Notebook: a 63-residue minibinder against a gammaproteobacterial chemotaxis protein

Target, chemotaxis protein from Gammaproteobacteria (possibly one domain of it): MNNPELLEFQSVEVLPSLLLPIAEGNLVVPNVTVAEMVPWSDPIEAQGPDWLLGYFPWRNIELPLLSFEAINGGENPGRHPRSRIAVLNCTGVSSDLAFIALLTQGIPRIARVEREQIAEGDVTPKPFELMHVRIAAEDAIIPNVAALEEAVLNLPG
Starting binder, the first reference: MKKRSRKMSDIILAYLPIQALEIGLKKDDIDFEFNKGGSKEEKKKEIKELIKKYKELIEEYKQ

Predicted complex (target, then binder):
Amino acid sequence: MNNPELLEFQSVEVLPSLLLPIAEGNLVVPNVTVAEMVPWSDPIEAQGPDWLLGYFPWRNIELPLLSFEAINGGENPGRHPRSRIAVLNCTGVSSDLAFIALLTQGIPRIARVEREQIAEGDVTPKPFELMHVRIAAEDAIIPNVAALEEAVLNLPG
Amino acid sequence: MKKRSRKMSDIILAYLPIQALEIGLKKDDIDFEFNKGGSKEEKKKEIKELIKKYKELIEEYKQ
């Protein structure tokens, strides 16, 4: 049994993914990107750019908490009653950075990303966005997680 | 300009599998449906080759 993986990876009809609500839409990421969804807790304040909301303790480590909206040049939407924190598995930009966290604005939803239901969106990506897409009837953004990792690694101190 | 086909949407989707594969490599979670058998080192090479192929497809699409 052998899958000609170079040509047949696209034969997977369903890519298990999550829609992570943000202030004006959703991020879409593979399931494995989210290590854990946790309730909001006030971060430990830190010096840094406005997109760094601070650090929060998770499983005996302190993780940087980011605003995806702010890092893309918008405003941090702030904490709301539905806000959550998505702890993300990093992609391997550095062996020293295993996790980062994003402020989200709700409970993630499961998305079944199928070839027949996805199309390119008409929006030019912002600096930390790979692509805007449409999944069935919903607009979503594929985030550039590696770029978020690089931004964290470039923080002073 | 050539008509973009159903396979072009698969190329657009390559970003998500790339992220999943990269995370798998970082976490040493390298057992995927396409790479049964072989040593751990061979599986890692197969995953890296697949990531490279998807990145090449994305670059061709951007042309």
């Amino acid at each position: 049994m052998n899958n000609p993986e170079l040509l047949e990876f696209q034969s997977v009809e369903v890519l298990p993914s999550l829609l992570l609500p943000i202030a004006e839409g959703n991020l879409v990421v593979p399931n494995v990107t989210v290590a854990e969804m946790v309730p909001w807790s006030d971060p430990i304040e830190a010096q840094g750019p406005d997109w760094l909301l601070g650090y929060f303790p998770w499983r005996n480590i302190e993780l940087p908490l980011l605003s995806f909206e702010a890092i893309n040049g918008g405003e941090n939407p702030g904490r709301h009653p539905r806000s959550r924190i998505a702890v993300l598995n990093c992609t391997g930009v550095s062996s020293d950075l295993a996790f980062i966290a994003l402020l989200t604005q709700g409970i993630p939803r499961i998305a079944r990303v199928e070839r027949e239901q996805i199309a390119e969106g008409d929006v030019t990506p912002k600096p930390f966005e790979l692509m805007h897409v449409r999944i069935a009837a919903e607009d979503a953004i594929i985030p550039n997680v590696a770029a978020l990792e690089e931004a964290v690694l470039n923080l002073p101190g | 300009m050539k008509k973009r086909s159903r396979k072009m949407s698969d190329i657009i989707l390559a970003y998500l599998p790339i992220q999943a594969l990269e995370i798998g490599l970082k976490k040493d979670d390298i057992d995927f449906e396409f790479n049964k058998g072989g040593s751990k080192e061979e599986k890692k090479k197969e995953i890296k080759e697949l990531i490279k192929k998807y990145k090449e497809l994305i670059e061709e699409y951007k042309q």

Structures and outcomes here are all computed, not measured, so every effect on binding is a prediction read from modelled structures.

1. Mutant 1 carries glutamate 22 to histidine and lysine 53 to glutamate. In the reference, Glu22 on the binder's first helix only grazes the target's Thr91, and Lys53 on the second helix has no lasting target contact. Mutant 1 vs. the reference, predicted binding: large advantage to the reference, which stays. The model gives no placement of the mutant that can be trusted, so there are no new contacts to read and the cause stays open.

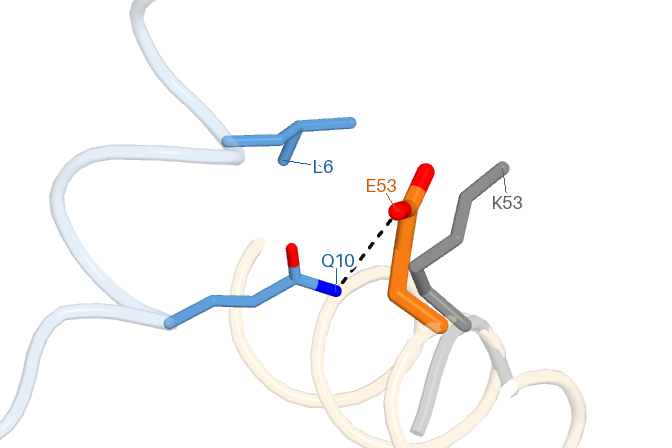
Lysine 53 to glutamate, with the old side chain gray, the new one orange and the target's Leu6 and Gln10 blue. Here and below, any dashes link polar atoms that lie close in one sampled model; only those that persist from model to model count as bonds in the text.

2. Mutant 2 combines methionine 8 to isoleucine, at the start of the first helix, with the same lysine 53 to glutamate. Neither old residue holds a steady contact with the target. Mutant 2, scored against the target: a large predicted loss in affinity, and the reference stays. Again the complex has no dependable model. Methionine to isoleucine swaps one oily side chain for another, so the chemistry alone does not explain so large a drop.

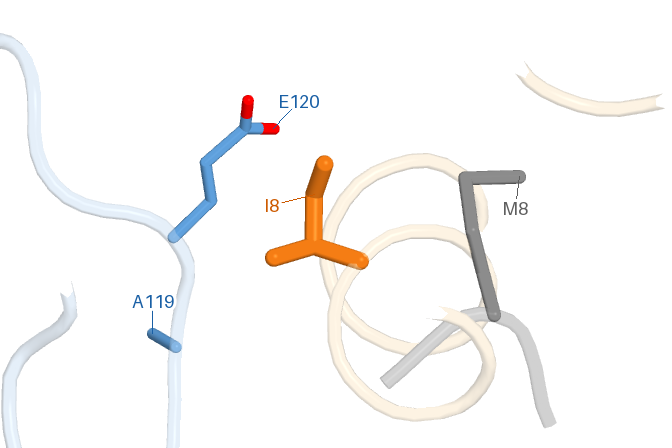
Methionine 8 to isoleucine, laid onto the earlier design's pose, near the target's Ala119 and Glu120.

3. Mutant 3 has four mutations: aspartate 10 to asparagine, isoleucine 12 to glutamate, leucine 50 to tyrosine and lysine 53 to glutamate. Asp10 forms a salt bridge with the target's Arg115 and also touches its Gln10; Ile12 lies against Met131 and Leu50 against Phe9, both on the target. Lys53 has no steady partner. Mutant 3 is predicted to behave as a badly compromised binder, so the reference stays. No reliable pose emerges. One likely contributor is the charge that glutamate 12 would bring to the oily surface at Met131, though four mutations came together.

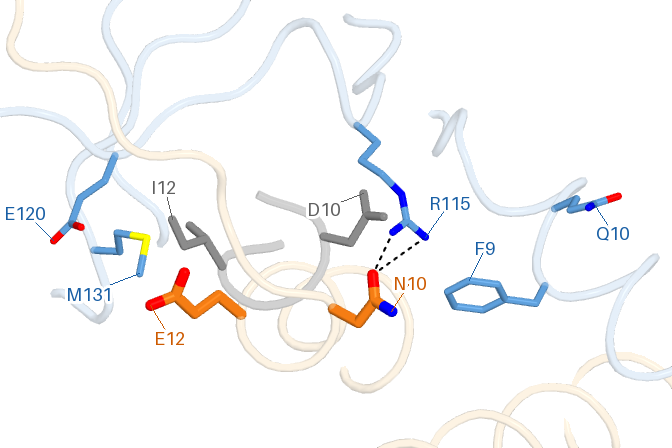
Isoleucine 12 to glutamate and aspartate 10 to asparagine, near the target's Phe9, Gln10, Arg115, Glu120 and Met131.

4. Mutant 4 pairs arginine 6 to tyrosine, in the loop before the first helix, with isoleucine 23 to valine. Arg6 lightly brushes the target's Arg115 and Glu116; Ile23 sits against Val32, Thr33, Asn89 and Thr91. With these mutations, the binder is predicted to grip the target worse, and the reference stays. Tyr6 finds no steady contact, and Val23 keeps all of Ile23's contacts except Thr33. The whole pose also shifts: Leu50 leaves the target's Phe9, and Lys26 loses its hydrogen bond to the backbone of Leu97. That shift may cost more than the shorter side chain does.

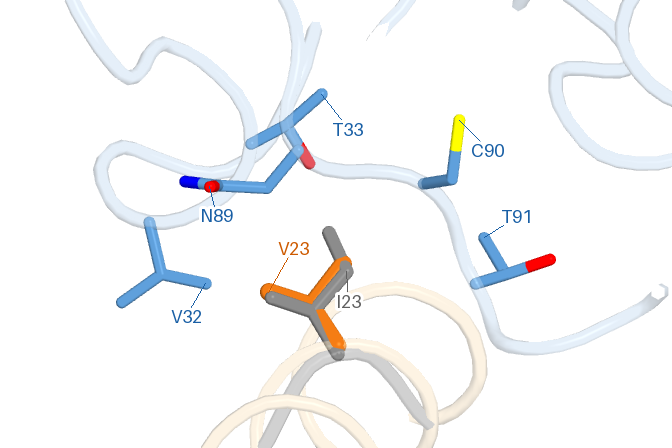
Isoleucine 23 to valine, near the target's Val32, Thr33, Asn89, Cys90 and Thr91.

5. Mutant 5 changes lysine 36 to glutamine, in the loop between the helices, and leucine 50 to lysine. Lys36 touches nothing on the target; Leu50 rests on the target's Phe9. Mutant 5 vs. the reference, predicted binding: advantage to the reference, which stays. Lys50 makes no steady contact, and Pro17 on the first helix also comes away from Phe9. Losing both oily contacts with that ring is the likelier cost.

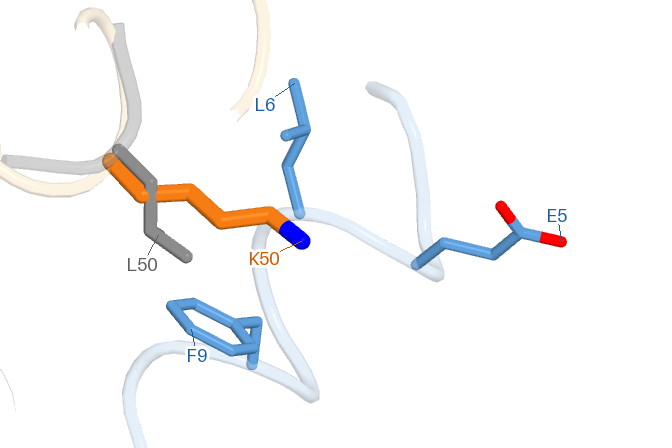
Leucine 50 to lysine, near the target's Glu5, Leu6 and Phe9.

6. Mutant 6 has phenylalanine 34 to tyrosine, in the loop, and lysine 53 to methionine. Neither original residue has a steady target contact. Mutant 6, scored against the target: a large predicted loss in affinity, and the reference stays. The pose is too uncertain to interpret, and nothing in the earlier contacts accounts for the drop. Lys53 has now been replaced in four mutants, each time alongside something else.

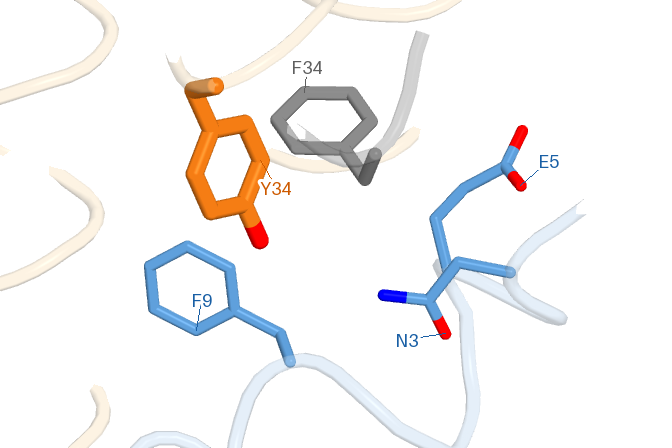
Phenylalanine 34 to tyrosine, laid onto the earlier design's pose, near the target's Asn3, Glu5 and Phe9.

7. Mutant 7 repeats arginine 6 to tyrosine and isoleucine 23 to valine, and adds isoleucine 11 to valine and glutamine 19 to isoleucine. Ile11 does not touch the target; Gln19 lies on the target's Pro30 and hydrogen-bonds to the backbone of Pro143. The mutant is predicted to behave as a compromised binder, and the reference stays. Tyr6 now reaches the target's Leu6, while Ile19 keeps Pro30 but cannot hydrogen-bond through its side chain. The pair shared with mutant 4, which also came out worse, may account for much of the loss.

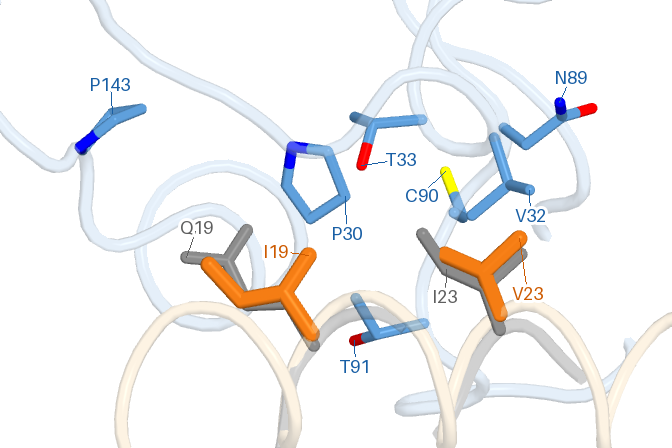
Isoleucine 23 to valine and glutamine 19 to isoleucine, near the target's Pro30, Val32, Thr33, Asn89, Cys90, Thr91 and Pro143.

8. Mutant 8 has alanine 20 to leucine, glutamate 22 to leucine, lysine 26 to arginine and glutamate 46 to arginine. Ala20 sits on the target's Pro30 and Glu22 skims Thr91. Lys26 lies along Cys90, Gly92 and Ala98 and hydrogen-bonds to the backbone of Ser94 and Leu97. Glu46 has no contact. With these mutations, the binder is predicted to grip the target far worse, and the reference stays. No trustworthy pose results, so the four mutations cannot be told apart.

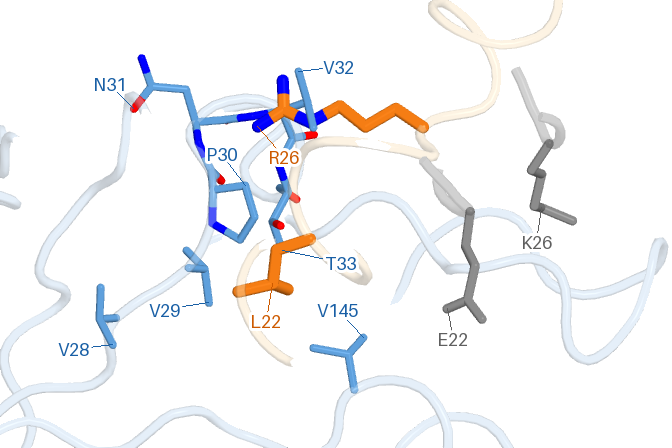
Lysine 26 to arginine and glutamate 22 to leucine, laid onto the earlier design's pose, near the target's Val28, Val29, Pro30, Asn31, Val32, Thr33 and Val145.

9. Mutant 9 carries isoleucine 11 to serine, isoleucine 12 to valine, glutamate 22 to aspartate and leucine 50 to alanine. On the target, Ile12 meets Met131, Glu22 grazes Thr91 and Leu50 covers Phe9; Ile11 meets nothing. Mutant 9 vs. the reference, predicted binding: large advantage to the reference, which stays. The binding pose cannot be relied on. Serine puts a polar group where position 11 had an oily one, which may unsettle the binder itself, but this is not isolated.

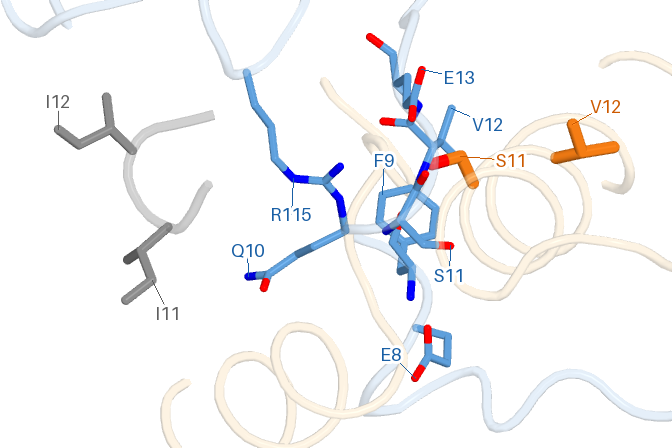
Isoleucine 12 to valine and isoleucine 11 to serine, laid onto the earlier design's pose, near the target's Glu8, Phe9, Gln10, Ser11, Val12, Glu13 and Arg115.

10. Mutant 10 changes proline 17 to phenylalanine and lysine 26 to phenylalanine, both on the first helix. Pro17 touches the target's Phe9 and Leu15; Lys26 has the contacts described for mutant 8. Mutant 10, scored against the target: a large predicted gain in affinity. It becomes the new reference. Phe17 meets Val12 and Leu15, and Phe26 spreads over Cys90, Thr91, Gly92, Ser95 and Ala98. Two hydrogen bonds disappear, from Gln19 to the backbone of Pro143 and from Tyr61 to Glu120. The broad aromatic rings probably repay that with more buried surface, though the two mutations are not separated.

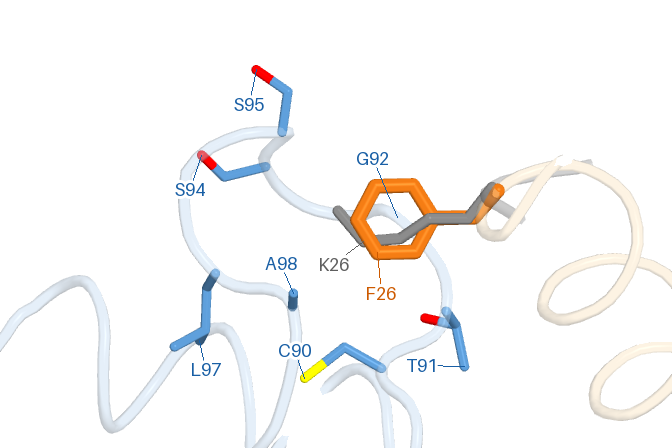
Lysine 26 to phenylalanine, near the target's Cys90, Thr91, Gly92, Ser94, Ser95, Leu97 and Ala98.

11. Mutant 11 has isoleucine 12 to lysine and leucine 13 to phenylalanine. In the new reference, Ile12 nestles among the target's Ile118, Ala119, Met131 and Val133, and Leu13 touches Arg115 and Ile118. The mutant is predicted to behave as a compromised binder, and the reference stays. Lys12 gives up Val133 and gains Glu120; Phe13 gives up Ile118 and turns to residues 12 to 15 of the target. A charged lysine probably suits this mostly oily patch poorly, even with Glu120 beside it.

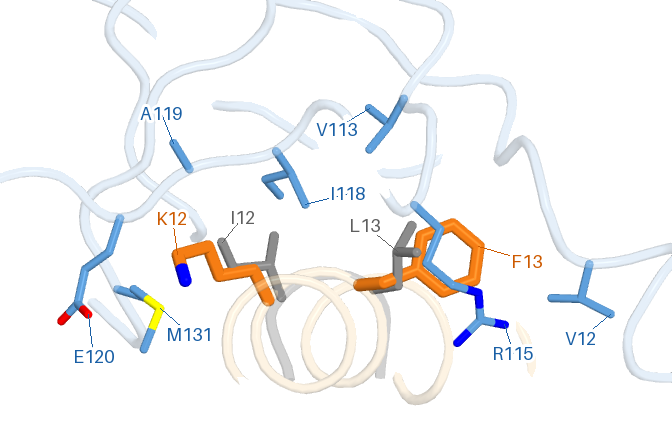
Leucine 13 to phenylalanine and isoleucine 12 to lysine, near the target's Val12, Val113, Arg115, Ile118, Ala119, Glu120 and Met131.

12. Mutant 12 changes alanine 14 to valine and isoleucine 23 to glutamine. Ala14 just reaches the target's Phe9; Ile23 lies against Val32, Thr33, Asn89 and Thr91. With these mutations, the binder is predicted to grip the target far worse, and the reference stays. Val14 makes a fuller contact with Phe9, and Gln23 gains hydrogen bonds to Thr33 and to the backbone of Asn89 but loses Val32. Placing a polar side chain in an oily contact is a likely cost that the new bonds do not repay.

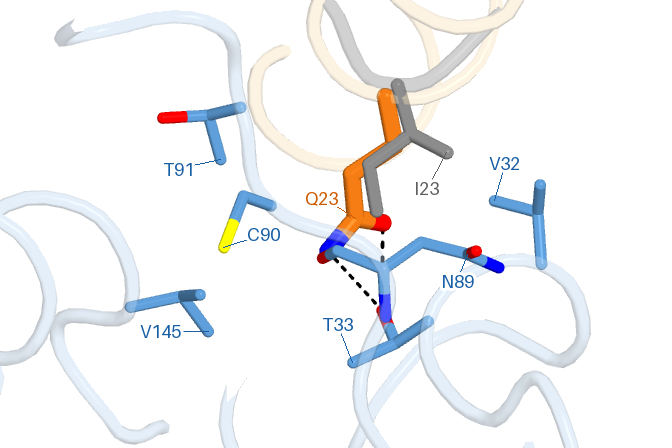
Isoleucine 23 to glutamine, near the target's Val32, Thr33, Asn89, Cys90, Thr91 and Val145.

13. Mutant 13 has aspartate 10 to glutamate and glutamine 19 to serine. Asp10 holds its salt bridge with the target's Arg115, and Gln19 hydrogen-bonds to the backbone of Val145. Mutant 13 vs. the reference, predicted binding: a tie, so the reference stays. Glu10 has only a faint contact with Arg115, and Ser19 lightly meets Pro30, Thr33 and Thr91. The contacts do not show why these losses cost so little.

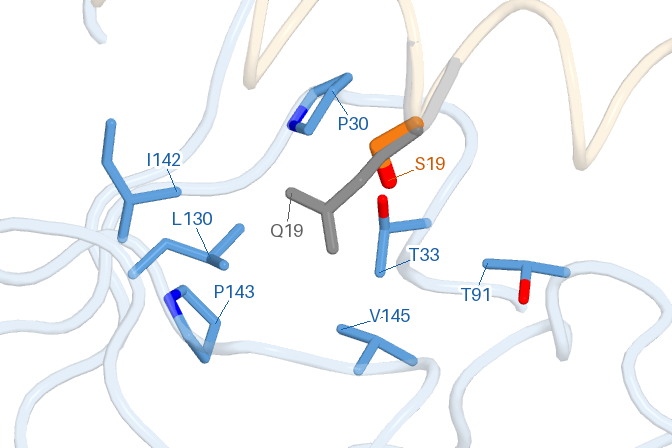
Glutamine 19 to serine, near the target's Pro30, Thr33, Thr91, Leu130, Ile142, Pro143 and Val145.

14. Mutant 14 changes lysine 27 to glutamine and leucine 50 to aspartate. Lys27 lies on the target's Asn89, hydrogen-bonding to it and to the backbone of Ala98; Leu50 covers Phe9. Mutant 14, scored against the target: no real change in predicted affinity, and the reference stays. Gln27 keeps only the contact with Asn89, and Asp50 touches nothing. Gln19 regains its hydrogen bond to the backbone of Pro143, which may offset part of the loss.

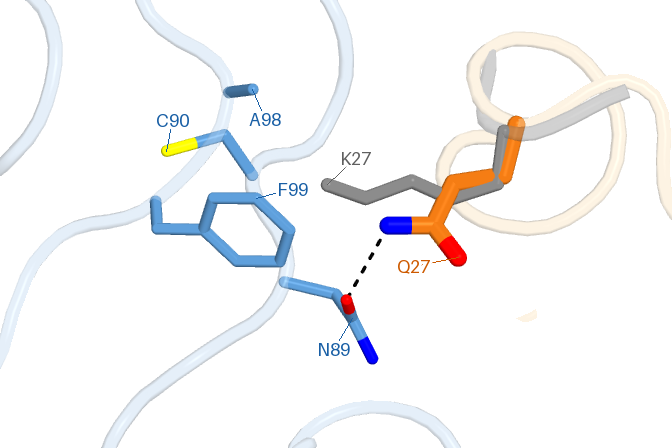
Lysine 27 to glutamine, near the target's Asn89, Cys90, Ala98 and Phe99.

15. Mutant 15 brings back the pair from mutant 4, arginine 6 to tyrosine and isoleucine 23 to valine, now with phenylalanines at 17 and 26. Arg6 has no steady contact here; Ile23 has the four described for mutant 12. The mutant is predicted to behave as an improved binder and becomes the new reference. Tyr6 still touches nothing lasting, and Val23 again gives up only Thr33. Ala14 gains the target's Phe9, while Ser9 loses hydrogen bonds to the backbone of Arg115 and Ile118. The contacts do not fully explain the gain, but the pair's effect evidently depends on its surroundings.

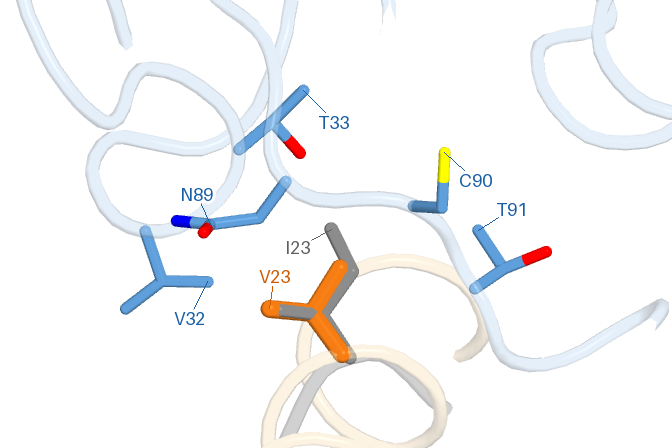
Isoleucine 23 to valine, near the target's Val32, Thr33, Asn89, Cys90 and Thr91.

16. Mutant 16 has isoleucine 12 to valine, alanine 20 to leucine, phenylalanine 26 to asparagine and lysine 27 to isoleucine. On the target, Ile12 meets Ile118, Ala119, Met131 and Val133; Ala20 meets Pro30; Phe26 covers Cys90, Thr91, Gly92, Ser95, Leu97 and Ala98; Lys27 touches Asn89 and hydrogen-bonds to the backbone of Ala98. With these mutations, the binder is predicted to grip the target better, and it becomes the new reference. Val12 trades Ala119 for Ile142, and Leu20 adds Leu15 and Val32 to Pro30. Asn26 keeps Thr91 and Gly92 and hydrogen-bonds to the backbone of Cys90, while Ile27 keeps Asn89. The larger oily side chain at 20 probably helps, but no mutation is isolated.

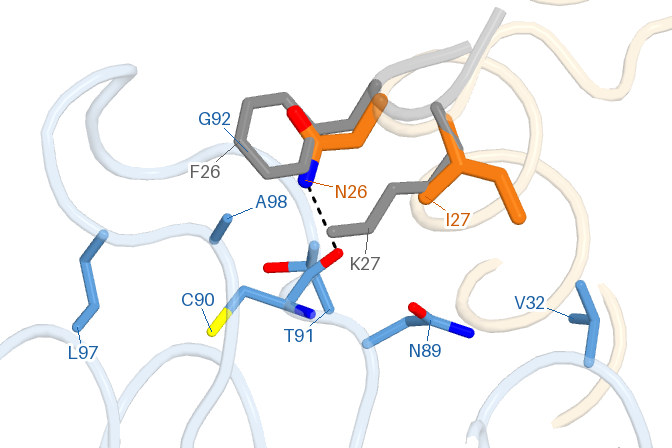
Phenylalanine 26 to asparagine and lysine 27 to isoleucine, near the target's Val32, Asn89, Cys90, Thr91, Gly92, Leu97 and Ala98.

17. Mutant 17 carries valine 12 to isoleucine, glutamine 19 to isoleucine, valine 23 to isoleucine and asparagine 26 to glutamine. Val12, Val23 and Asn26 have the contacts given above; Gln19 lies on the target's Pro30 and Thr33 and hydrogen-bonds to Thr33. Mutant 17 vs. the reference, predicted binding: a tie, so the reference stays. Ile12 swaps Ile142 back for Ala119, Ile23 regains Thr33, Ile19 keeps only Pro30, and Gln26 loses the hydrogen bond to Cys90. Small gains and losses of contact may simply balance.

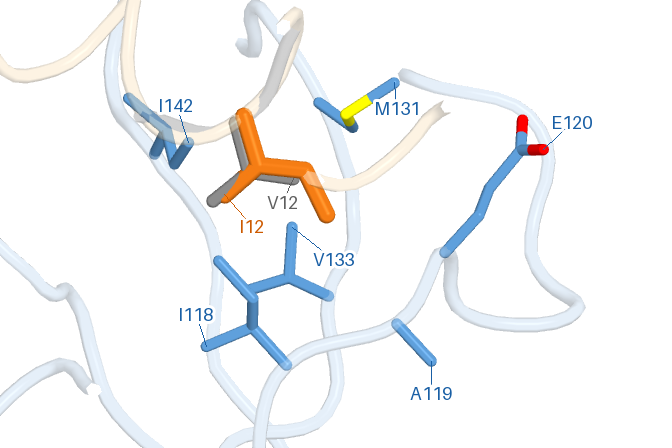
Valine 12 to isoleucine, near the target's Ile118, Ala119, Glu120, Met131, Val133 and Ile142.

Mutant 16 is therefore the best design overall, predicted to bind far better than the start. It differs from the start by tyrosine 6, valine 12, phenylalanine 17, leucine 20, valine 23, asparagine 26 and isoleucine 27.

Final binder: MKKRSYKMSDIVLAYLFIQLLEVGLNIDDIDFEFNKGGSKEEKKKEIKELIKKYKELIEEYKQ

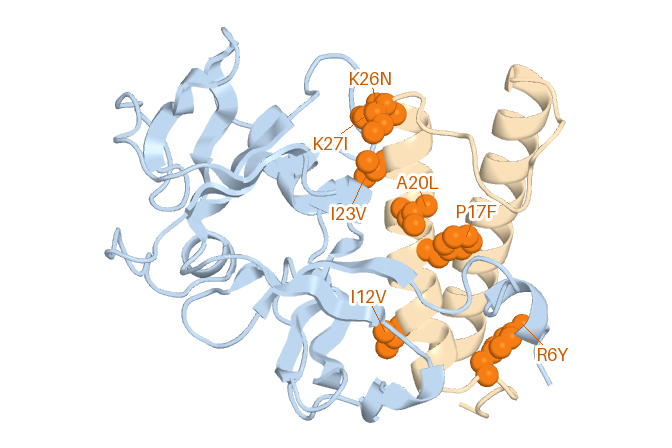
The whole final complex, with the target pale blue, the binder pale orange and the side chains that differ from the start as orange spheres.

What this target wants, as far as the predictions go, is a first helix with an oily face. Positions 12, 13, 16, 20 and 23 carry it, against the target's Leu15, Val28, Pro30, Val32, Ile118, Met131 and Ile142. Valine and isoleucine both serve at 12 and 23; the mutants with lysine or glutamate at 12, or glutamine at 23, all fared worse, though never as single changes. Leucine at 20 belongs to the best design, but also to one mutant that failed badly in other company. Phenylalanine at 17 arrived with a large gain and was kept. Position 26 sits by Cys90, Thr91 and Gly92, where phenylalanine, asparagine and glutamine all appear in good designs. Position 27 needs only to rest on Asn89.

Asp10 pairs sensibly with the target's Arg115, yet weakening that pair cost little in one test. Position 19 tolerates serine or isoleucine in the later designs. At 50, losing the contact with Phe9 accompanied a worse result in one background and a tie in another. Lys53 is best left alone: all four mutants that changed it did far worse, though always with a second suspect. The predictions favor keeping charge off the oily face, and retesting a mutation when its neighbors change.